Designing a minibinder against an enoyl-CoA hydratase/isomerase family protein

Our target, from Burkholderiales, has this sequence, which may be one domain of the protein: PVPVIAVVRGRSIGAGCALAGVCDITLAADDAVFQISEMERDIPPTLVMAALLGRVPVKTLALMVYGRATINAEQARDAGLVQDVFASASLDHDAGKLIDTMLGNSSVSLRAVKQYLSLAPGMSAQAASGFAAHLVSTALSARF

Our 66-residue binder starts as: NRSYYRFRLRFDDDDRRPRFRPENDDDDDLNNPDLRRLQRLADLLLDGDFFGDDDTDIEIYILPRR

This is the structural model for those sequences.
């Protein structure tokens, strides 16, 4: 697996929120909005919530789900759903800067970071440290 | 020739199912594991939830290209 960057414009509602939020980094236009509105139809959005669990605070999810509140891009960044916000007119350019930065790294390094971020949160501290050591040792060996 | 894949979320006209489609012809690796994981999630979410908004615009970049 490799890094996945989401670039979001417009309205990300329900499943759209989940798809935006599960990517490794989510960048949004400054006029983007987010909502989880399934409860309007008495549908519990638990799959959306499962996708976002650990990515936004539980109390933020509760407010969005029970309250159906539309949050703007800045609020989404404050909650951790979105990592950065840019003007709509420059979004492609600003996303390109992040992509260029990441492409300055080797495939091996990018994959190692993705593996650690994906698996380490479920480990004990000792296991996570051992996994980190193995990943960095493997990445350095691939350079030679 | 690009160092990344670029896909955009689109909705089929006939059944309104969400699909991640390549932005360029050379981004047509539909068997990409990271893309397939997102597509499976989209399919699951459609079965349980509603994609309600025509102005939903999610673009993804998958990098590096191998």

The site includes a target strand running through Ile5, Val7 and Arg9, a nonpolar helical face around Leu19, and another around Ile99 and Leu103. The binder pairs its third strand with that strand and lays its helix over Leu19. Every structure here is modelled, and the effect of each change is inferred from computation, with nothing measured. Each mutant is compared with the parent sequence, the best design so far.

Mutant 1. In the variant with leucine 41 to valine and tyrosine 61 to asparagine, the predicted interaction is weakened. The shorter Val41 still touches target Leu19 but no longer Val22. Asn61 keeps the strand pairing and adds a hydrogen bond to target Ile5, but loses Val7. Reduced nonpolar coverage is a plausible cause, and the parent sequence stays.

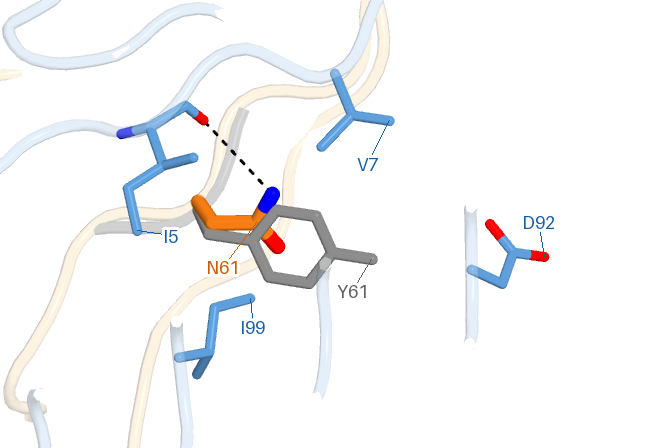
Tyrosine 61 to asparagine near target Ile5, Val7 and Ile99, with the old side chain gray, the new one orange and target residues blue. Throughout, dashed lines are the polar contacts of just the one model drawn; the discussion ignores those that don't recur across predictions.

Mutant 2. Once we change aspartate 34 to isoleucine and leucine 63 to isoleucine, the modelled interaction is badly undermined. Ile63 retains the leucine's contacts. Ile34, having no polar group in its side chain, gives up a hydrogen bond to the target's Val2 backbone and a salt bridge with Lys114. That makes it the likelier culprit, though neither replacement is tested alone.

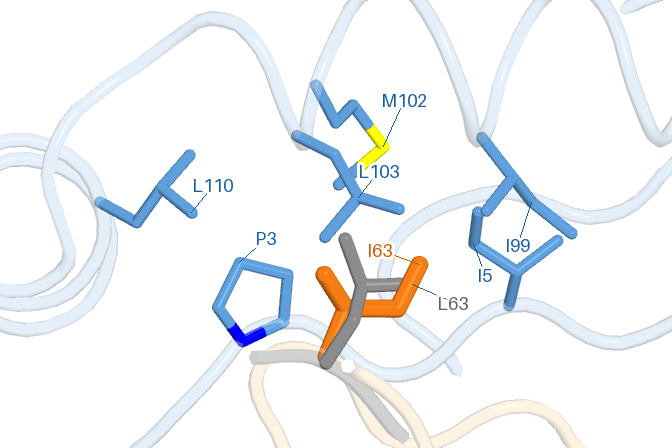
Leucine 63 to isoleucine among target Ile5, Ile99, Met102 and Leu103.

Mutant 3. With tyrosine 4 to glycine and isoleucine 62 to methionine applied, predicted binding is sharply reduced. Tyr4 originally rests on target Ile99, and Ile62 on target Val4. The mutant has no reliable docked position, so its contacts cannot tell us why.

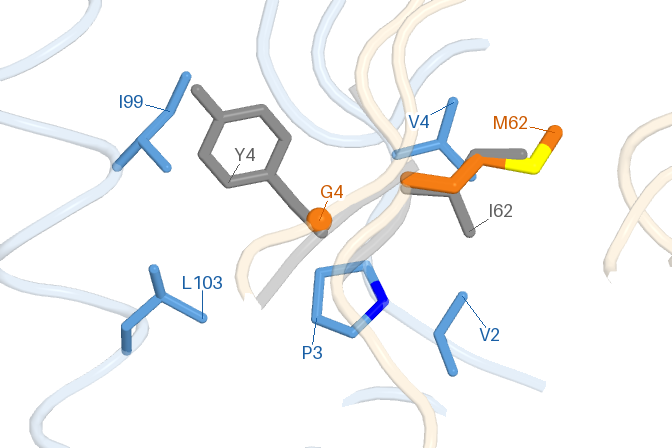
Isoleucine 62 to methionine and tyrosine 4 to glycine, with target Val4, Ile99 and Leu103.

Mutant 4. When you put phenylalanine 50 to valine into the binder, predicted affinity holds. At this stage the loop phenylalanine only grazes the target, so there is presumably little to lose. Valine settles against target Ala15 and Glu38. With no clear gain, we keep the parent sequence.

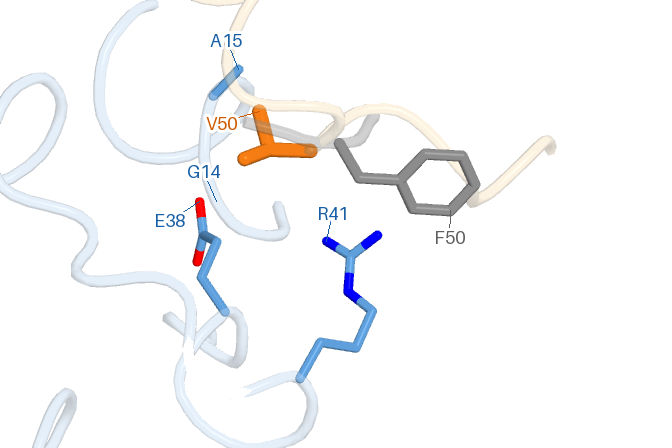
Phenylalanine 50 to valine near target Ala15, Glu38 and Arg41.

Mutant 5. With aspartate 34 to glutamate, this binder is predicted to grip the target better. Glu34 keeps the hydrogen bond to target Val2 and the salt bridge with Lys114, while binder Leu44 now meets target Leu47. The extra carbon may let the acid reach its partners with the helix better seated. This becomes the parent sequence.

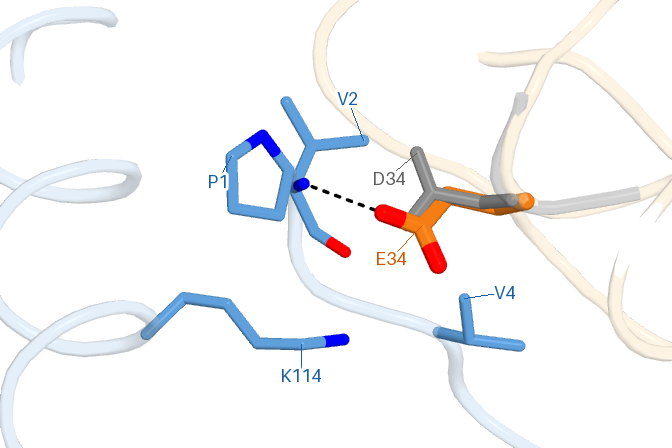
Aspartate 34 to glutamate beside target Val2, Val4 and Lys114.

Mutant 6. In the variant with glycine 52 to lysine and aspartate 57 to leucine, the computed interaction is weaker. Leu57 pairs with target Arg9 through its backbone, just as the aspartate does. Lys52 loses the glycine's faint contact with target Ile13. These small differences explain little, though both replacements make the binder less negative near target Arg9 and Arg11.

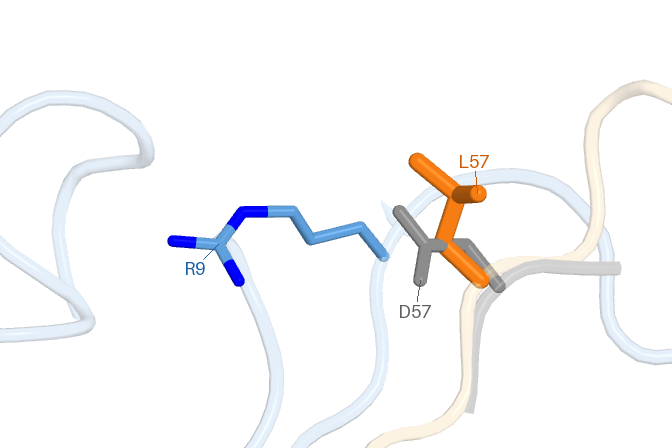
Aspartate 57 to leucine beside target Arg9.

Mutant 7. Once we change phenylalanine 20 to methionine and leucine 63 to arginine, the predicted interaction is severely undermined. In the parent sequence, Phe20 covers target Leu19 and Leu63 lies against target Met102 and Leu103. The mutant finds no dependable placement. A charge on that greasy patch could be costly, but we cannot separate the two effects.

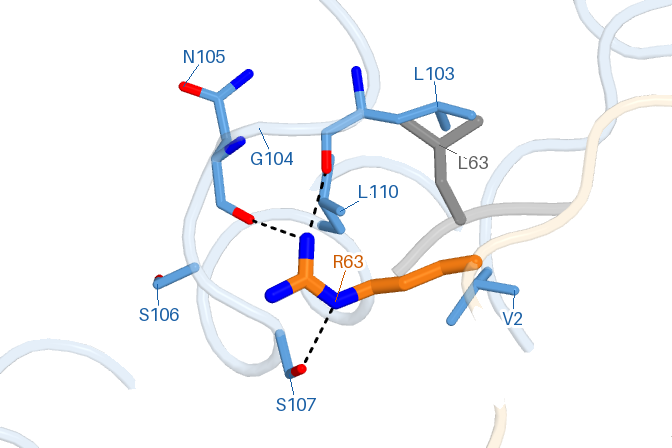
Leucine 63 to arginine near target Val2, Leu103, Ser107 and Leu110.

Mutant 8. With aspartate 55 to leucine and tyrosine 61 to histidine applied, binding is predicted to be reduced. Leu55 leaves target Arg11. His61 keeps the strand pairing and target Ile99 but, like asparagine earlier, misses Val7. Covering both may take a larger, less polar ring.

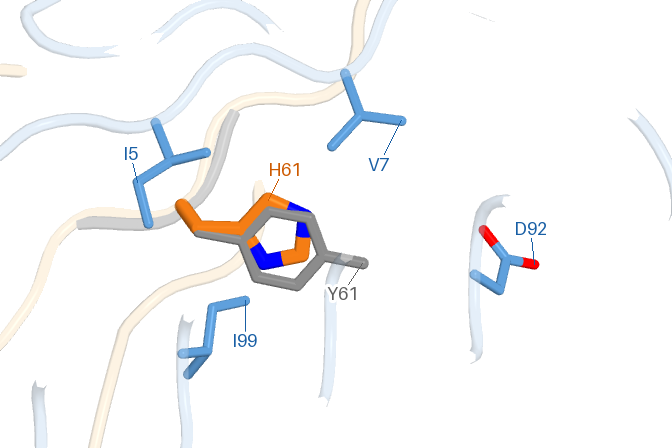
Tyrosine 61 to histidine near target Ile5, Val7 and Ile99.

Mutant 9. When you put tyrosine 4 to leucine and phenylalanine 50 to isoleucine into the binder, predicted affinity falls. Leu4 still reaches target Ile99. In the current parent sequence, Phe50 nestles among target Glu38, Ile43, Pro45, Leu47 and Val48, whereas Ile50 merely brushes target Arg41. Valine was tolerated before the ring sat there, so this position may now matter more.

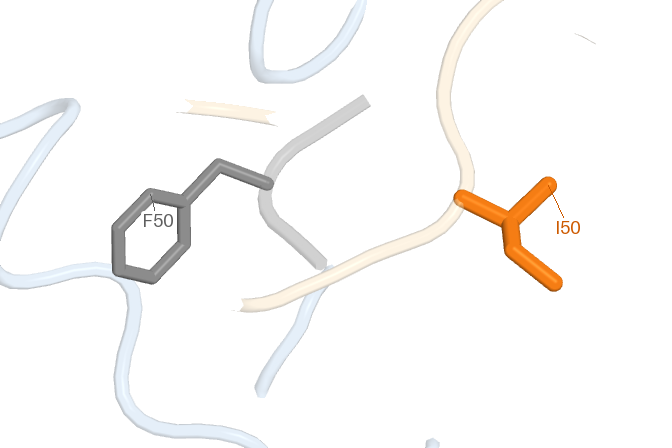
Phenylalanine 50 to isoleucine, with the old binder overlaid on the new pose and no target residue near enough to draw.

Mutant 10. With phenylalanine 20 to aspartate and leucine 44 to phenylalanine, the binder's modelled grip is far worse. Phe44 touches target Leu47 as the leucine does, but Asp20 abandons target Leu19. Trading a ring for a charge beside a nonpolar face is the likelier problem.

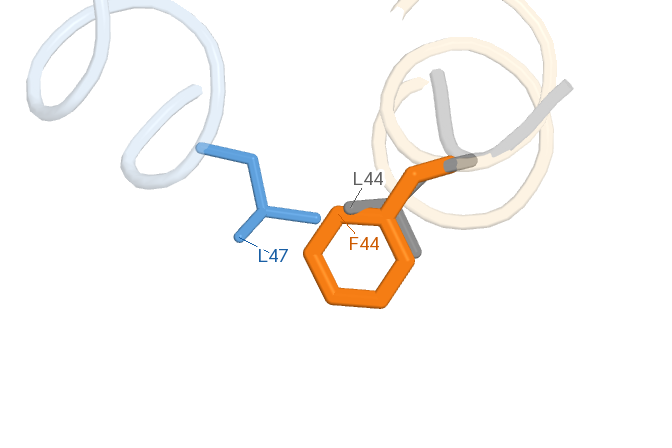
Leucine 44 to phenylalanine beside target Leu47.

Mutant 11. In the variant with glutamate 34 to valine and aspartate 53 to tyrosine, the predicted interaction is greatly weakened. Val34 touches only target Pro1, losing Val2, Val4 and Lys114. Tyr53 forfeits the salt bridge with target Arg11. Two acids lose their basic partners at once, and either could contribute.

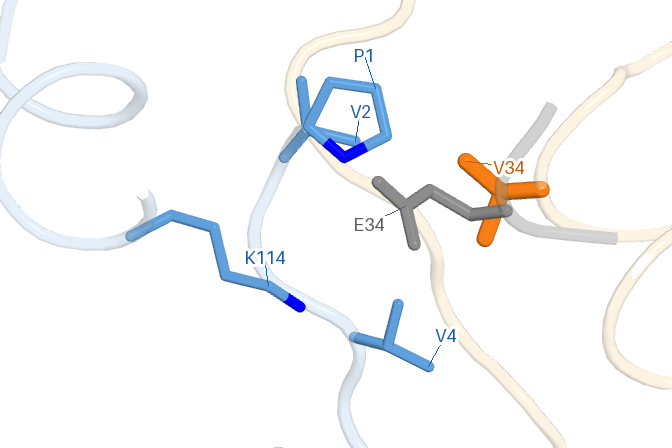
Glutamate 34 to valine near target Pro1, Val2, Val4 and Lys114.

Mutant 12. Once we change aspartate 47 to arginine and phenylalanine 50 to histidine, the computed interaction is strengthened. Binder position 47 makes no lasting contact either way. His50 keeps most of the phenylalanine's packing and adds a hydrogen bond to the target's Leu47 backbone. A ring that can also hydrogen bond may suit this pocket, though the arginine could help indirectly. Both replacements enter the parent sequence.

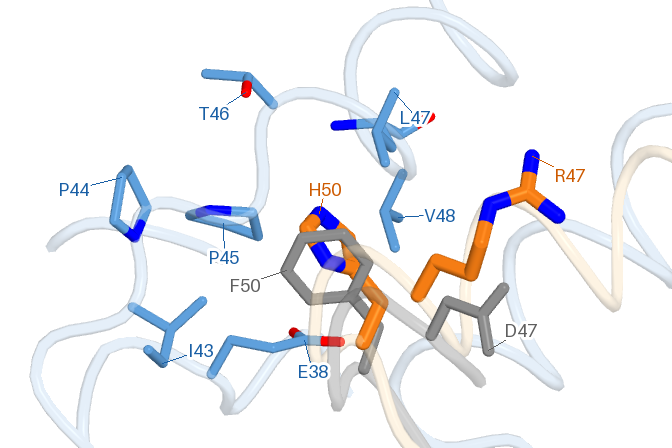
Phenylalanine 50 to histidine and aspartate 47 to arginine, with target Glu38, Pro45, Leu47 and Val48.

Mutant 13. With phenylalanine 11 to tyrosine and histidine 50 to aspartate applied, predicted binding is reduced. Tyr11 loses the phenylalanine's hold on target Ala15 and Gly16. Asp50 leaves the pocket, bonding with target Ser37 and Arg41 but approaching the like charge of Glu38. The new polar contacts apparently do not repay the lost packing.

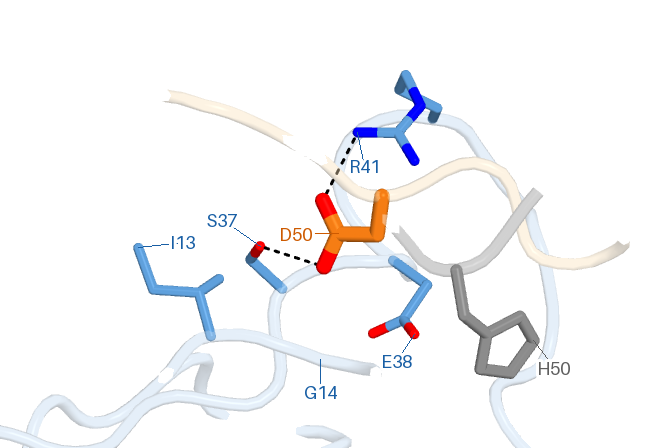
Histidine 50 to aspartate near target Ser37, Glu38 and Arg41, with the old binder overlaid on the new pose.

Mutant 14. When you put aspartate 49 to glutamine and isoleucine 58 to threonine into the binder, predicted affinity rises. Gln49 keeps a backbone hydrogen bond to target Arg41 but releases Ile43. Thr58 stays on target Val8 but releases Gly16. The contacts do not account for the gain. We carry both replacements forward.

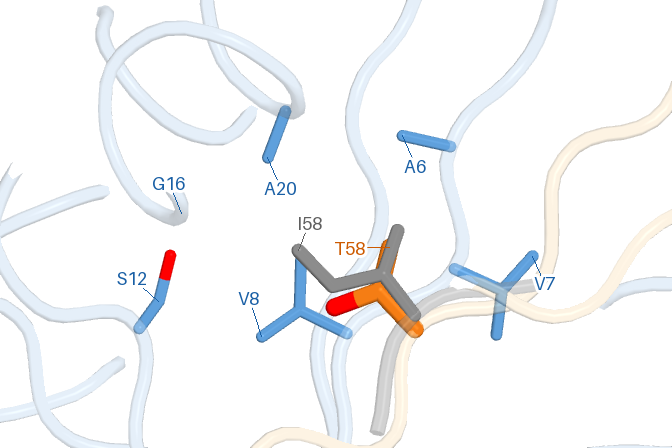
Isoleucine 58 to threonine near target Val8 and Gly16.

Mutant 15. With glutamate 59 to aspartate and proline 64 to arginine, the binder is expected to grip about the same. Asp59 preserves the pairing with target Val7 and the salt bridge to Arg9. Arg64 drops the proline's contacts with target Val2, Ser107 and Leu110, which therefore seem dispensable. The parent sequence stays.

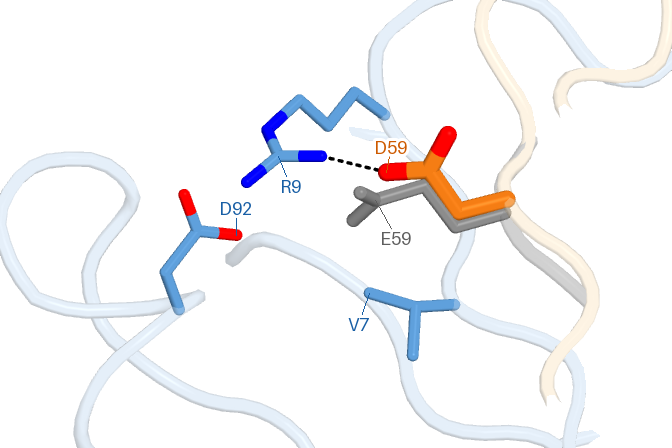
Glutamate 59 to aspartate near target Val7, Arg9 and Asp92.

Mutant 16. In the variant with isoleucine 60 to leucine and arginine 66 to glutamine, the predicted interaction is preserved. Either nonpolar isomer covers target Ala6, and the binder's terminal residue hardly reaches target Arg111 in either form. Neither replacement is kept.

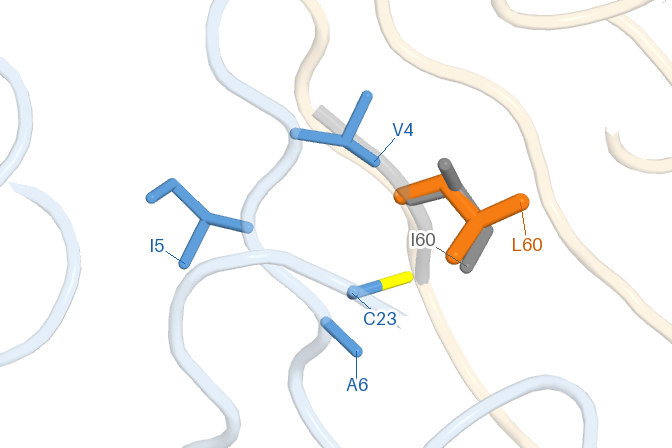
Isoleucine 60 to leucine near target Val4, Ala6 and Cys23.

Mutant 17. Once we change aspartate 54 to glutamate and isoleucine 62 to phenylalanine, the modelled interaction matches that of the parent sequence. Neither acid engages the target. Phe62 rests on target Val4 as the isoleucine does, suggesting room for a ring. We do not adopt the pair.

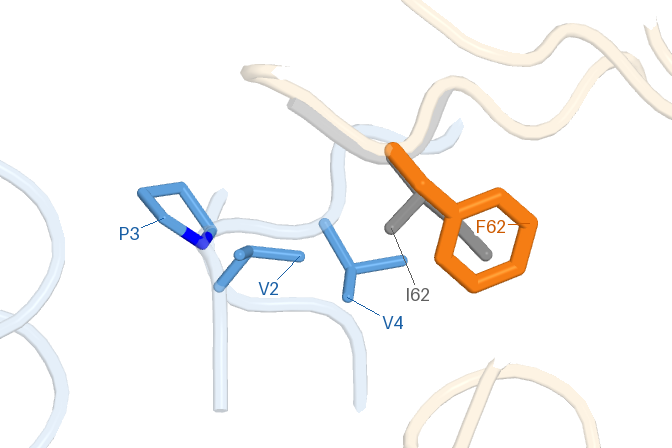
Isoleucine 62 to phenylalanine beside target Val2, Pro3 and Val4.

Mutant 18. With leucine 41 to tryptophan and tyrosine 61 to phenylalanine applied, predicted binding is maintained. Trp41 keeps target Val22 and trades Leu19 for Ala50 and Ala51. Phe61 retains target Ile5, Val7 and Ile99, so the tyrosine's hydroxyl appears unnecessary. The parent sequence is unchanged.

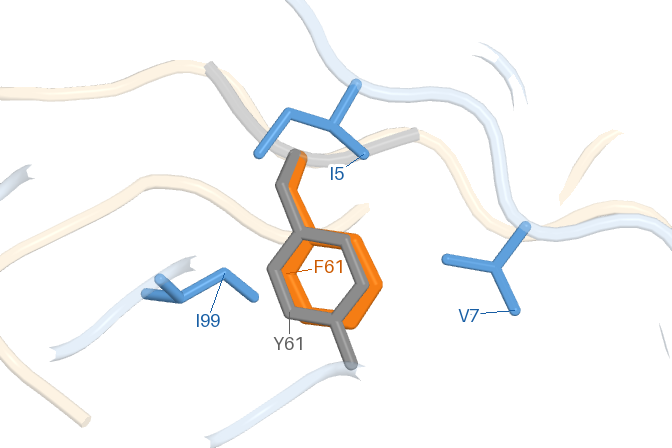
Tyrosine 61 to phenylalanine near target Ile5, Val7 and Ile99.

The best design is mutant 14, which carries Glu34, Arg47, Gln49, His50 and Thr58. It has a confidently modelled interface and is predicted to bind far better than the start: NRSYYRFRLRFDDDDRRPRFRPENDDDDDLNNPELRRLQRLADLLLRGQHFGDDDTDTEIYILPRR

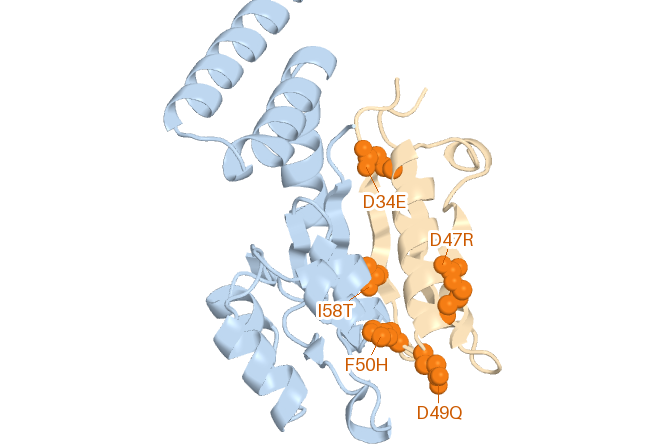
The final complex, with the target pale blue, the binder pale orange and side chains that differ from the start as orange spheres.

So what does this target want? The predictions favor a strand whose positions 57, 59, 61 and 63 pair with the target's backbone from Arg9 to Pro3. They favor tyrosine or phenylalanine at 61, covering target Val7 and Ile99, and leucine at 63, against target Met102 and Leu103. The target face from Ala15 to Val22 takes nonpolar side chains, here binder Phe11, Phe20, Leu41 and Leu45.

Polar groups are favored at particular spots. Glutamate at 34 reaches the target's Val2 backbone, although its salt bridge with Lys114 is absent from the final model. Histidine at 50 both packs and hydrogen bonds near target Leu47, and acids at 53 and 59 meet target Arg11 and Arg9. Binder positions 54, 60, 64 and 66 look tolerant of the replacements tried.

The predictions argue against nonpolar residues at 34, smaller polar ones at 61, charges at 20 or 63, and losing the ring at 50 once it is seated. Those warnings all come from paired replacements, so the blame on any single position remains an inference.